The target was a CRAL-TRIO domain-containing protein from Pancrustacea, the group comprising crustaceans and insects, and the sequence used may cover just one of its domains. The site was largely helical, with charged and hydrophobic side chains lying close together. The binder was a nanobody of 113 residues. All structures and outcomes described here came from computation, and none was measured.

Target sequence: MKKARYERLLRRAKTEDLTEVSGIGCLYQSGVDRLGRPVVVFVGKWFPFNKINLDKALLYLIMLLDPIVKGDYVIAYFHTLTSNSNYPSFSWLKDVYNVLPYKYKKNLKAFYIMMTWWFTTFMAPAIKQKVHSLPGVEYLYTVMSPDQLEIPAFITEYDMTINGIRYFQPGAPT

Starting nanobody: QVQLQESGGGLVQPGGSLRLSCAASGTTLEGKTSGWYRQAPGKERELVASINTFDRLKYAESVEGRFTISRDNVKNTLYLQMNSLKPEDTAMYYCRDYFYDSWGQGTQVTVSS

Predicted complex (target, then binder):
Amino acid sequence: MKKARYERLLRRAKTEDLTEVSGIGCLYQSGVDRLGRPVVVFVGKWFPFNKINLDKALLYLIMLLDPIVKGDYVIAYFHTLTSNSNYPSFSWLKDVYNVLPYKYKKNLKAFYIMMTWWFTTFMAPAIKQKVHSLPGVEYLYTVMSPDQLEIPAFITEYDMTINGIRYFQPGAPT
Amino acid sequence: QVQLQESGGGLVQPGGSLRLSCAASGTTLEGKTSGWYRQAPGKERELVASINTFDRLKYAESVEGRFTISRDNVKNTLYLQMNSLKPEDTAMYYCRDYFYDSWGQGTQVTVSS
């Protein structure tokens, strides 16, 4: 049933040419966090939801994550400058969530969301308690080293525009 | 080498029924998004019905309740059951494998009295 569908998708993911999705660079592993857990990065602005082959996107997601989710891992999602044409519909996200094995939820230890909090409202209960909505990139650096986290320059440039003064005030992340 | 062959089109009176078939080779339809599109003369090709990788069905508003998409995984064939046909359903109907972005050659459906 759900396990059988996932195993078929995983087998296809290992044999299909997924370079049209991987070449976008919107989903990738970027080093480890300060506890040594793999960090998966998703760049929302670069995900071309209205144009992308969603079947290939699902296969690429599974191909990338299946070996990572066998152990503890974390996700860093950057909503920076993301528009409606970039992010997946709730119905698609729900279907993806429901096809993924329990290990994806079990071994996810933190889900860091940059530049939005509303996304948390619609997340499944099993994930909500692991979600951390962060107002800026420097807060993310408290849990993962900057030299482990490769993110597009537009994110750090925009973040400095919005949060730059804040980072030089008392209470700022160190 | 994905090949999609539509069949089952023809001339039918308003209120009649037709069943379209799309036999696929070089790809497996199970677990992939596939569907039916149609193009009337002078119009752009439009989605009629689809079944996605999660087996969720989608229908154009103009055909919902009248058309039914289905898939036979043993025969590797996609179907469109078209009931209560109207003159505005007249079009060339195309089968599509979304994963490889492959199209069949089409089958003509003509609804006229």

Residues are numbered sequentially along each chain, not by an antibody scheme. The target's helices supplied a basic patch (R5, R8, R12), a set of hydrophobic residues (L9, L58, L59, W92, V96, V99) and the charged D55, K56 and D95. Its loops added E16 and N53.

In the starting model, the nanobody's CDR1 lay against the basic patch, with E30 forming a salt bridge to target R8, and anchored itself to target D55 through T33. CDR2 offered F54 to the hydrophobic surface, flanked by salt bridges from binder D55 to target R5 and from binder R56 to target D95. CDR3 reached both loop residues and packed F99 against target E16, D55, K56 and L59. Both chains have a D55, so its owner is always given. Each variant carried a single swap on the running best, initially the starting design.

## Variant 1: N52F

Predicted affinity fell with N52F in CDR2. The original asparagine had only grazed target D95, and the phenylalanine variant could not be placed on the target with confidence. A large nonpolar ring is a poor partner for a carboxylate, and it may also have disturbed the loop, but so faint an original contact explains little.

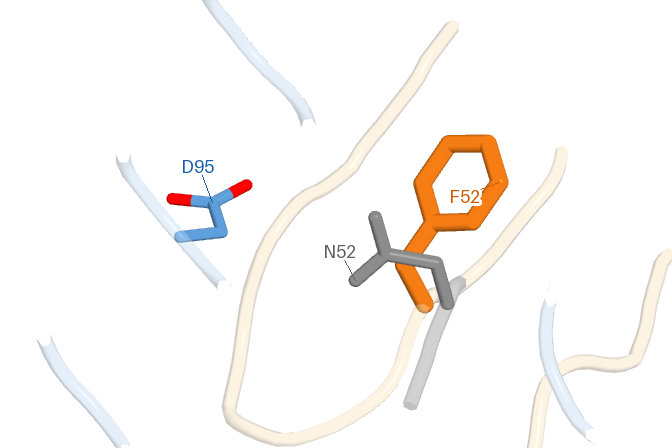
N52F near target D95, overlaid on the earlier design's pose, with the old side chain in gray, the new one in orange and target residues in blue. Dashes in these pictures mark polar contacts in a single prediction; only those that persist from model to model count as bonds in the text.

## Variant 2: Y100L

Y100L, in CDR3, lowered predicted affinity. The tyrosine had formed a hydrogen bond with target E16, whereas leucine has no side-chain donor to offer an acid. No dependable model of the complex emerged, so the loss of that bond is a plausible cause rather than a demonstrated one.

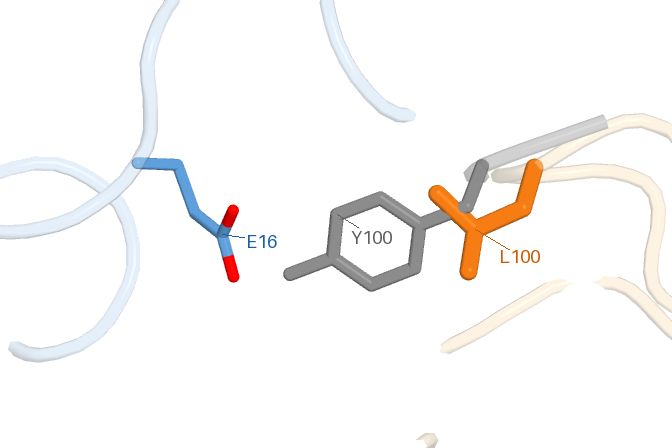
Y100L with target E16.

## Variant 3: D55W

When binder D55 in CDR2 was swapped for tryptophan, predicted affinity dropped. The aspartate had made a salt bridge with target R5. Tryptophan can stack against arginine, but it is neutral and much larger, and this variant had no reliable binding pose. The position appeared better served by a compact negative charge.

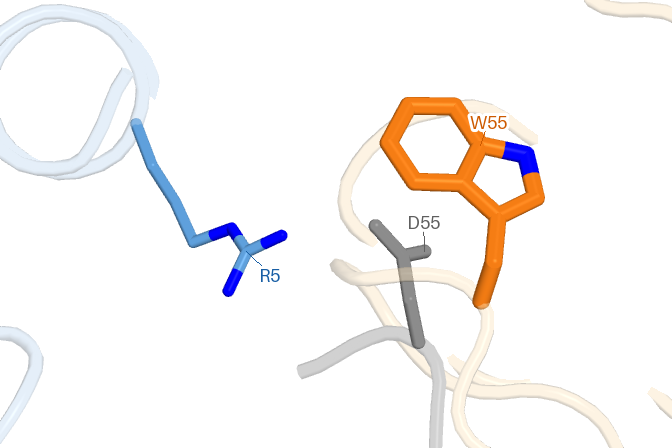
Binder swap D55W near target R5, overlaid on the earlier design's pose.

## Variant 4: K32R

The CDR1 swap K32R brought a fall in predicted affinity. The lysine had packed against target R12, despite the two carrying like charges. Arginine kept the positive charge while adding a broader head group, which may have fitted less well in that spot. The variant's placement was too uncertain to show what happened.

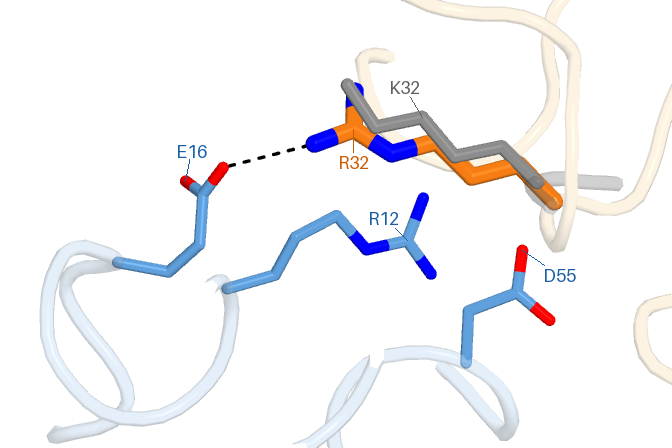
K32R with target R12, E16 and D55.

## Variant 5: Y98R

Predicted affinity held roughly steady with Y98R in CDR3. Tyrosine had both packed against target N53 and bonded to it through the backbone. Arginine gave up the packing but retained the hydrogen bond, as a backbone interaction can survive a change of side chain. The ring therefore seemed dispensable. With no gain, the starting design remained the running best.

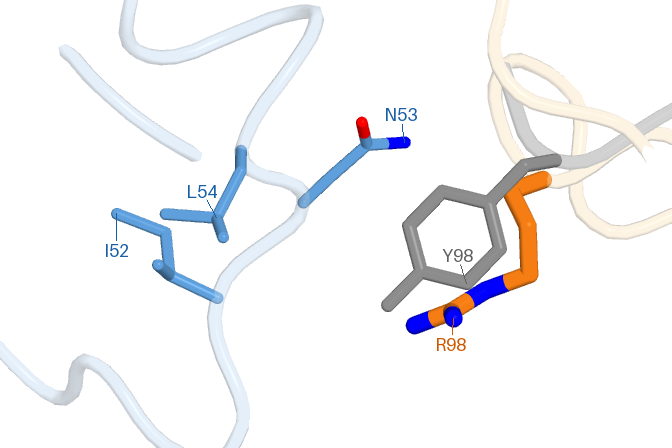
Y98R with target I52, N53 and L54.

## Variant 6: F54W

F54W, in CDR2, caused predicted affinity to fall. Phenylalanine had nestled against target L58, D95, V96 and V99, a mostly hydrophobic surface well suited to a plain aromatic ring. With tryptophan, the model no longer settled on a trustworthy arrangement. The larger indole may have been more than the space could hold.

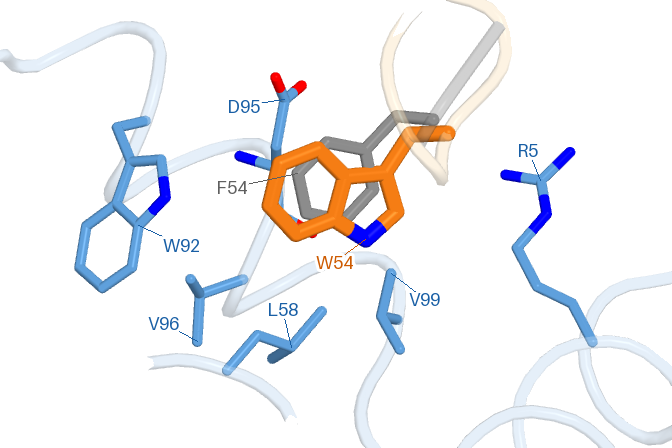
F54W with target R5, L58, W92, D95, V96 and V99.

## Variant 7: F54Y

With F54Y, predicted affinity also declined. Tyrosine adds only a hydroxyl to the ring that had rested on target L58, D95, V96 and V99, yet the binding pose became uncertain. Burying a hydroxyl is costly unless it finds a partner. Tyrosine and tryptophan both add size and polarity, so either property could account for the preference for phenylalanine.

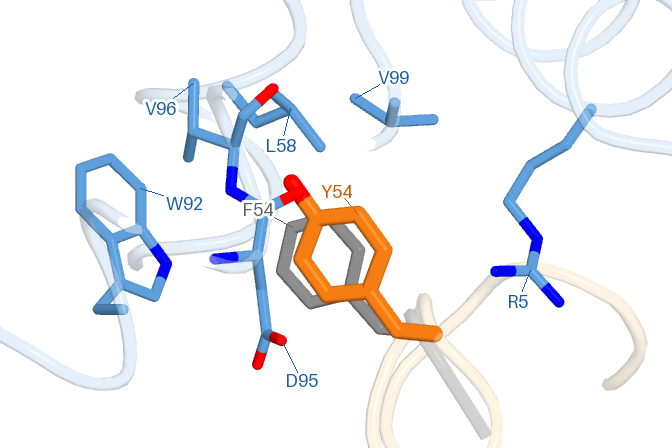
F54Y overlaid on the earlier design's pose, with target R5, L58, W92, D95, V96 and V99.

## Variant 8: Y100R

Predicted affinity went down with Y100R. In principle, arginine could have replaced the tyrosine's hydrogen bond to target E16 with a salt bridge, but no convincing complex was obtained. Complementary charge was evidently not enough, perhaps because a flexible chain could not reproduce the positioning of a rigid ring.

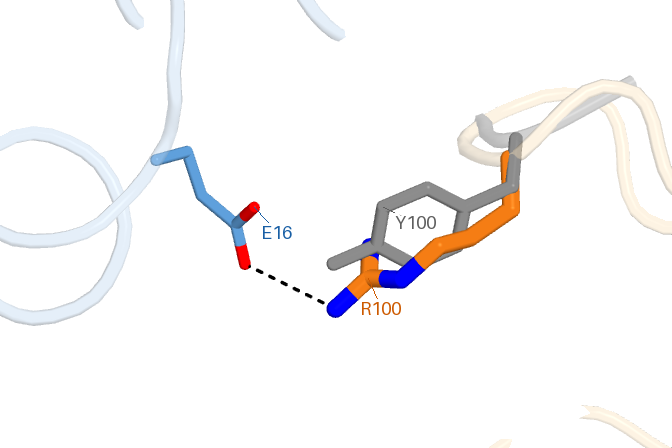
Y100R with target E16.

## Variant 9: Y100V

Y100V likewise reduced predicted affinity. Short and nonpolar, valine could not supply the tyrosine's side-chain bond to target E16, and its variant could not be positioned reliably. Taken together, the leucine, arginine and valine results suggested that this position benefited from tyrosine's combination of an aromatic ring and a hydrogen-bonding tip.

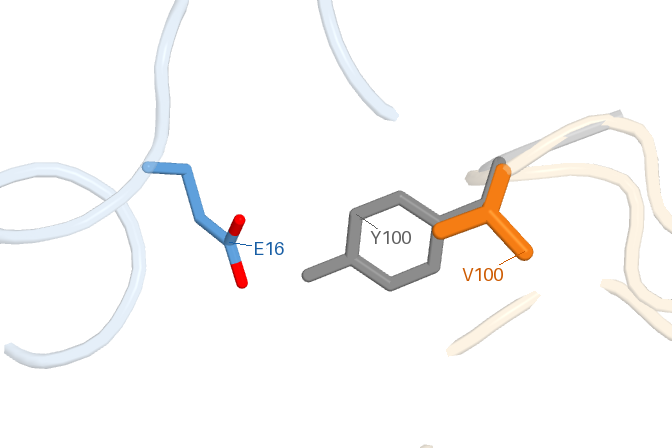
Y100V with target E16.

## Variant 10: Y98D

Predicted affinity rose with Y98D. Like arginine before it, aspartate kept the backbone hydrogen bond to target N53 and shed the tyrosine's packing. Elsewhere, binder F99 lost its own backbone bond to N53, and the close approach of like charges between binder K32 and target R12 disappeared.

Easing that repulsion may have helped, as might adding negative charge opposite a site rich in basic residues. However, the aspartate made no new contact, so the reason for the gain remained unclear. Y98D was carried forward in the new running best.

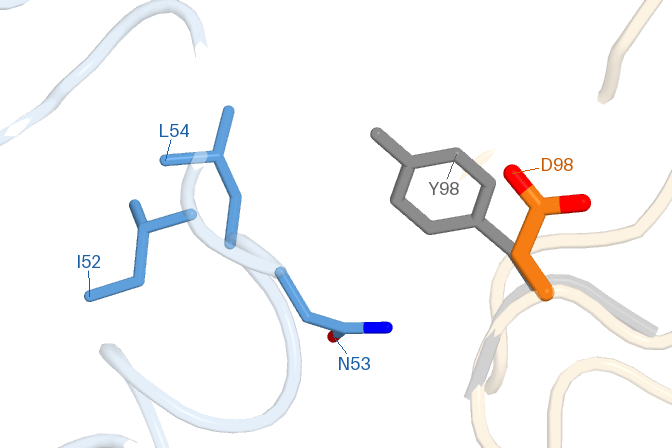
Y98D with target I52, N53 and L54.

## Variant 11: F54W with D98 present

Repeating F54W on the running best, now containing D98, made predicted affinity fall sharply. The phenylalanine's packing on target L58, D95, V96 and V99 again gave way to an unresolved pose. Seeing this in both backgrounds strengthened the inference that the hydrophobic surface had little tolerance for a larger ring.

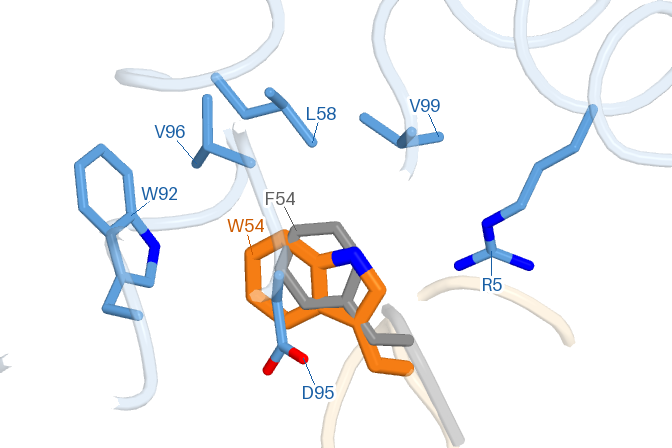
F54W in the D98 background, with target R5, L58, W92, D95, V96 and V99.

## Variant 12: G31D

G31D, in CDR1, raised predicted affinity. Glycine had contributed just a backbone hydrogen bond to target R12. Aspartate preserved it and added salt bridges to target R5 and R8, while the neighbouring binder E30 gained packing against R8.

This was a natural chemical match, since a carboxylate now faced clustered arginines where there had been no side chain. Binder K32 came close to the like charge of target R12 again, but the new interactions apparently outweighed any penalty. The running best now carried both G31D and Y98D.

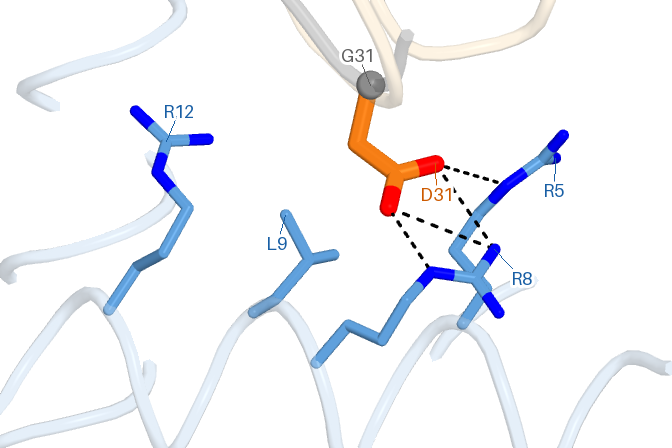
G31D with target R5, R8, L9 and R12.

## Variant 13: D31W

Swapping that aspartate for tryptophan, D31W, lowered predicted affinity. The salt bridges to target R5 and R8 vanished, along with the backbone bond to R12, and the indole packed instead on target R12, E16 and L59. Its neighbours shifted too: binder E30 lost its packing on R8, and binder K32 left R12 to rest against target D55.

The new packing, even with the like-charge pairing removed, did not seem to repay the lost polar interactions. D31 stayed in the running best.

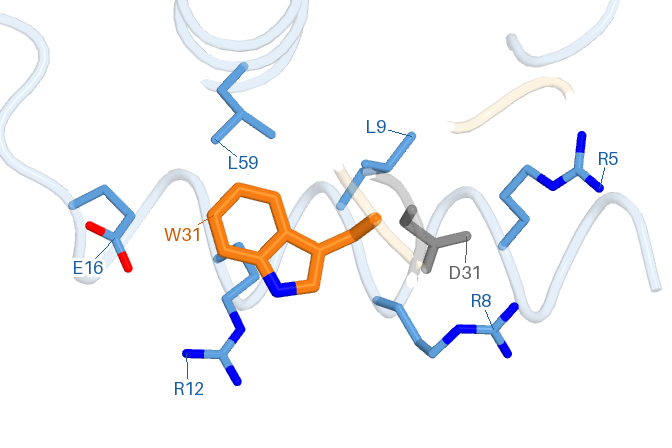
D31W with target R5, R8, L9, R12, E16 and L59.

## Variant 14: T53Y

A fall in predicted affinity followed T53Y in CDR2. In the running best, the threonine formed a hydrogen bond with target D55. Tyrosine exchanged this for packing on target L54, D55 and L58 and a hydrogen bond to target W92.

A broader footprint was thus no guarantee of a better result. The short bond to a charged carboxylate may have been worth more than its replacements, although the contacts alone did not settle the matter.

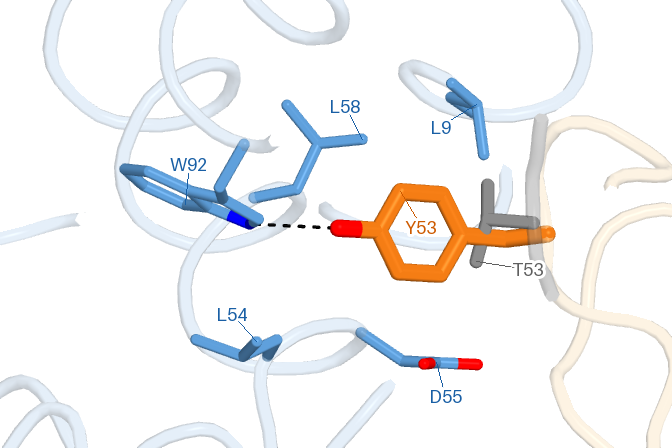
T53Y with target L9, L54, D55, L58 and W92.

## Variant 15: K32Y

Predicted affinity decreased with K32Y. Tyrosine removed the like-charge pairing with target R12 and packed on target D55 instead, but the surrounding network rearranged. Binder D31 lost its salt bridge to R5 and its backbone bond to R12, forming a salt bridge with R12 in their place. Binder T53 traded its bond to target D55 for a backbone bond to R5, and binder T28 gained a hydrogen bond to R12.

Both arginine and tyrosine fared worse than lysine here, which suggested that its slender shape mattered more than its awkward charge. The running best kept K32.

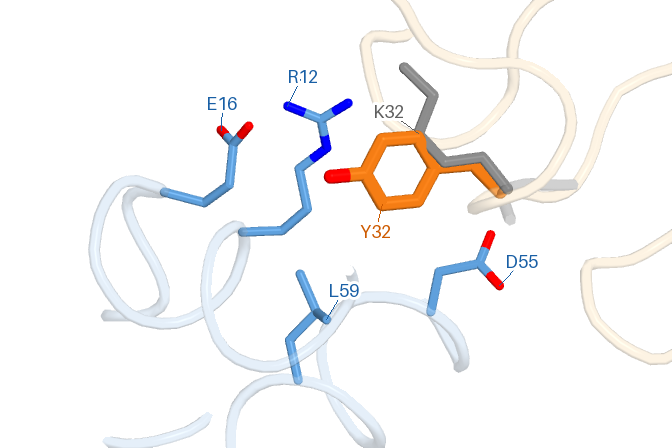
K32Y with target R12, E16, D55 and L59.

## The resulting design

The best design overall combined G31D and Y98D. Its predicted affinity was far higher than that of the starting nanobody, and its interface was modelled with moderate confidence.

Final nanobody: QVQLQESGGGLVQPGGSLRLSCAASGTTLEDKTSGWYRQAPGKERELVASINTFDRLKYAESVEGRFTISRDNVKNTLYLQMNSLKPEDTAMYYCRDDFYDSWGQGTQVTVSS

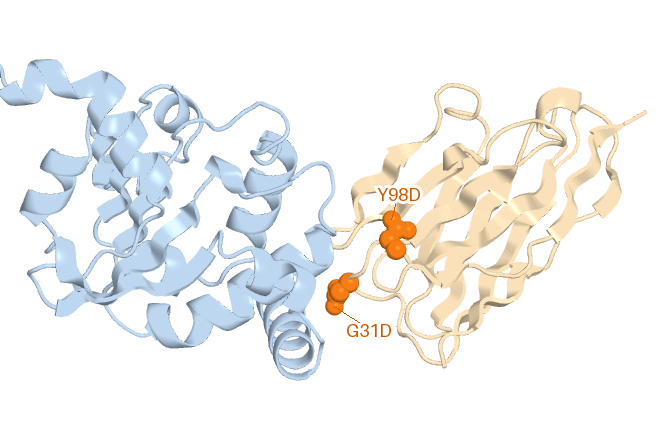
The whole final complex, with the target in pale blue, the binder in pale orange and the side chains changed by G31D and Y98D as orange spheres.

## What the target wants from a binder

The predictions favored acidic side chains facing the target's basic patch: binder E30 against R8, D31 against R5 and R8, and D55 against R5. They also favored phenylalanine at binder position 54 on the surface formed by target L58, V96 and V99, threonine at 53 bonding to target D55, lysine at 32 packing on target R12, and tyrosine at 100 reaching target E16. Position 98 held target N53 through its backbone and did best with aspartate. Binder T33, R56 and F99 completed the modelled interface, though neither they nor E30 were varied.

The predictions disfavored putting bulky aromatics in place of the polar residues at binder positions 31, 32, 52, 53 and 55, enlarging F54, or replacing Y100 with an aliphatic or basic residue. Overall, they favored matching the target's arginines with compact acids while preserving the existing packing and hydrogen bonds.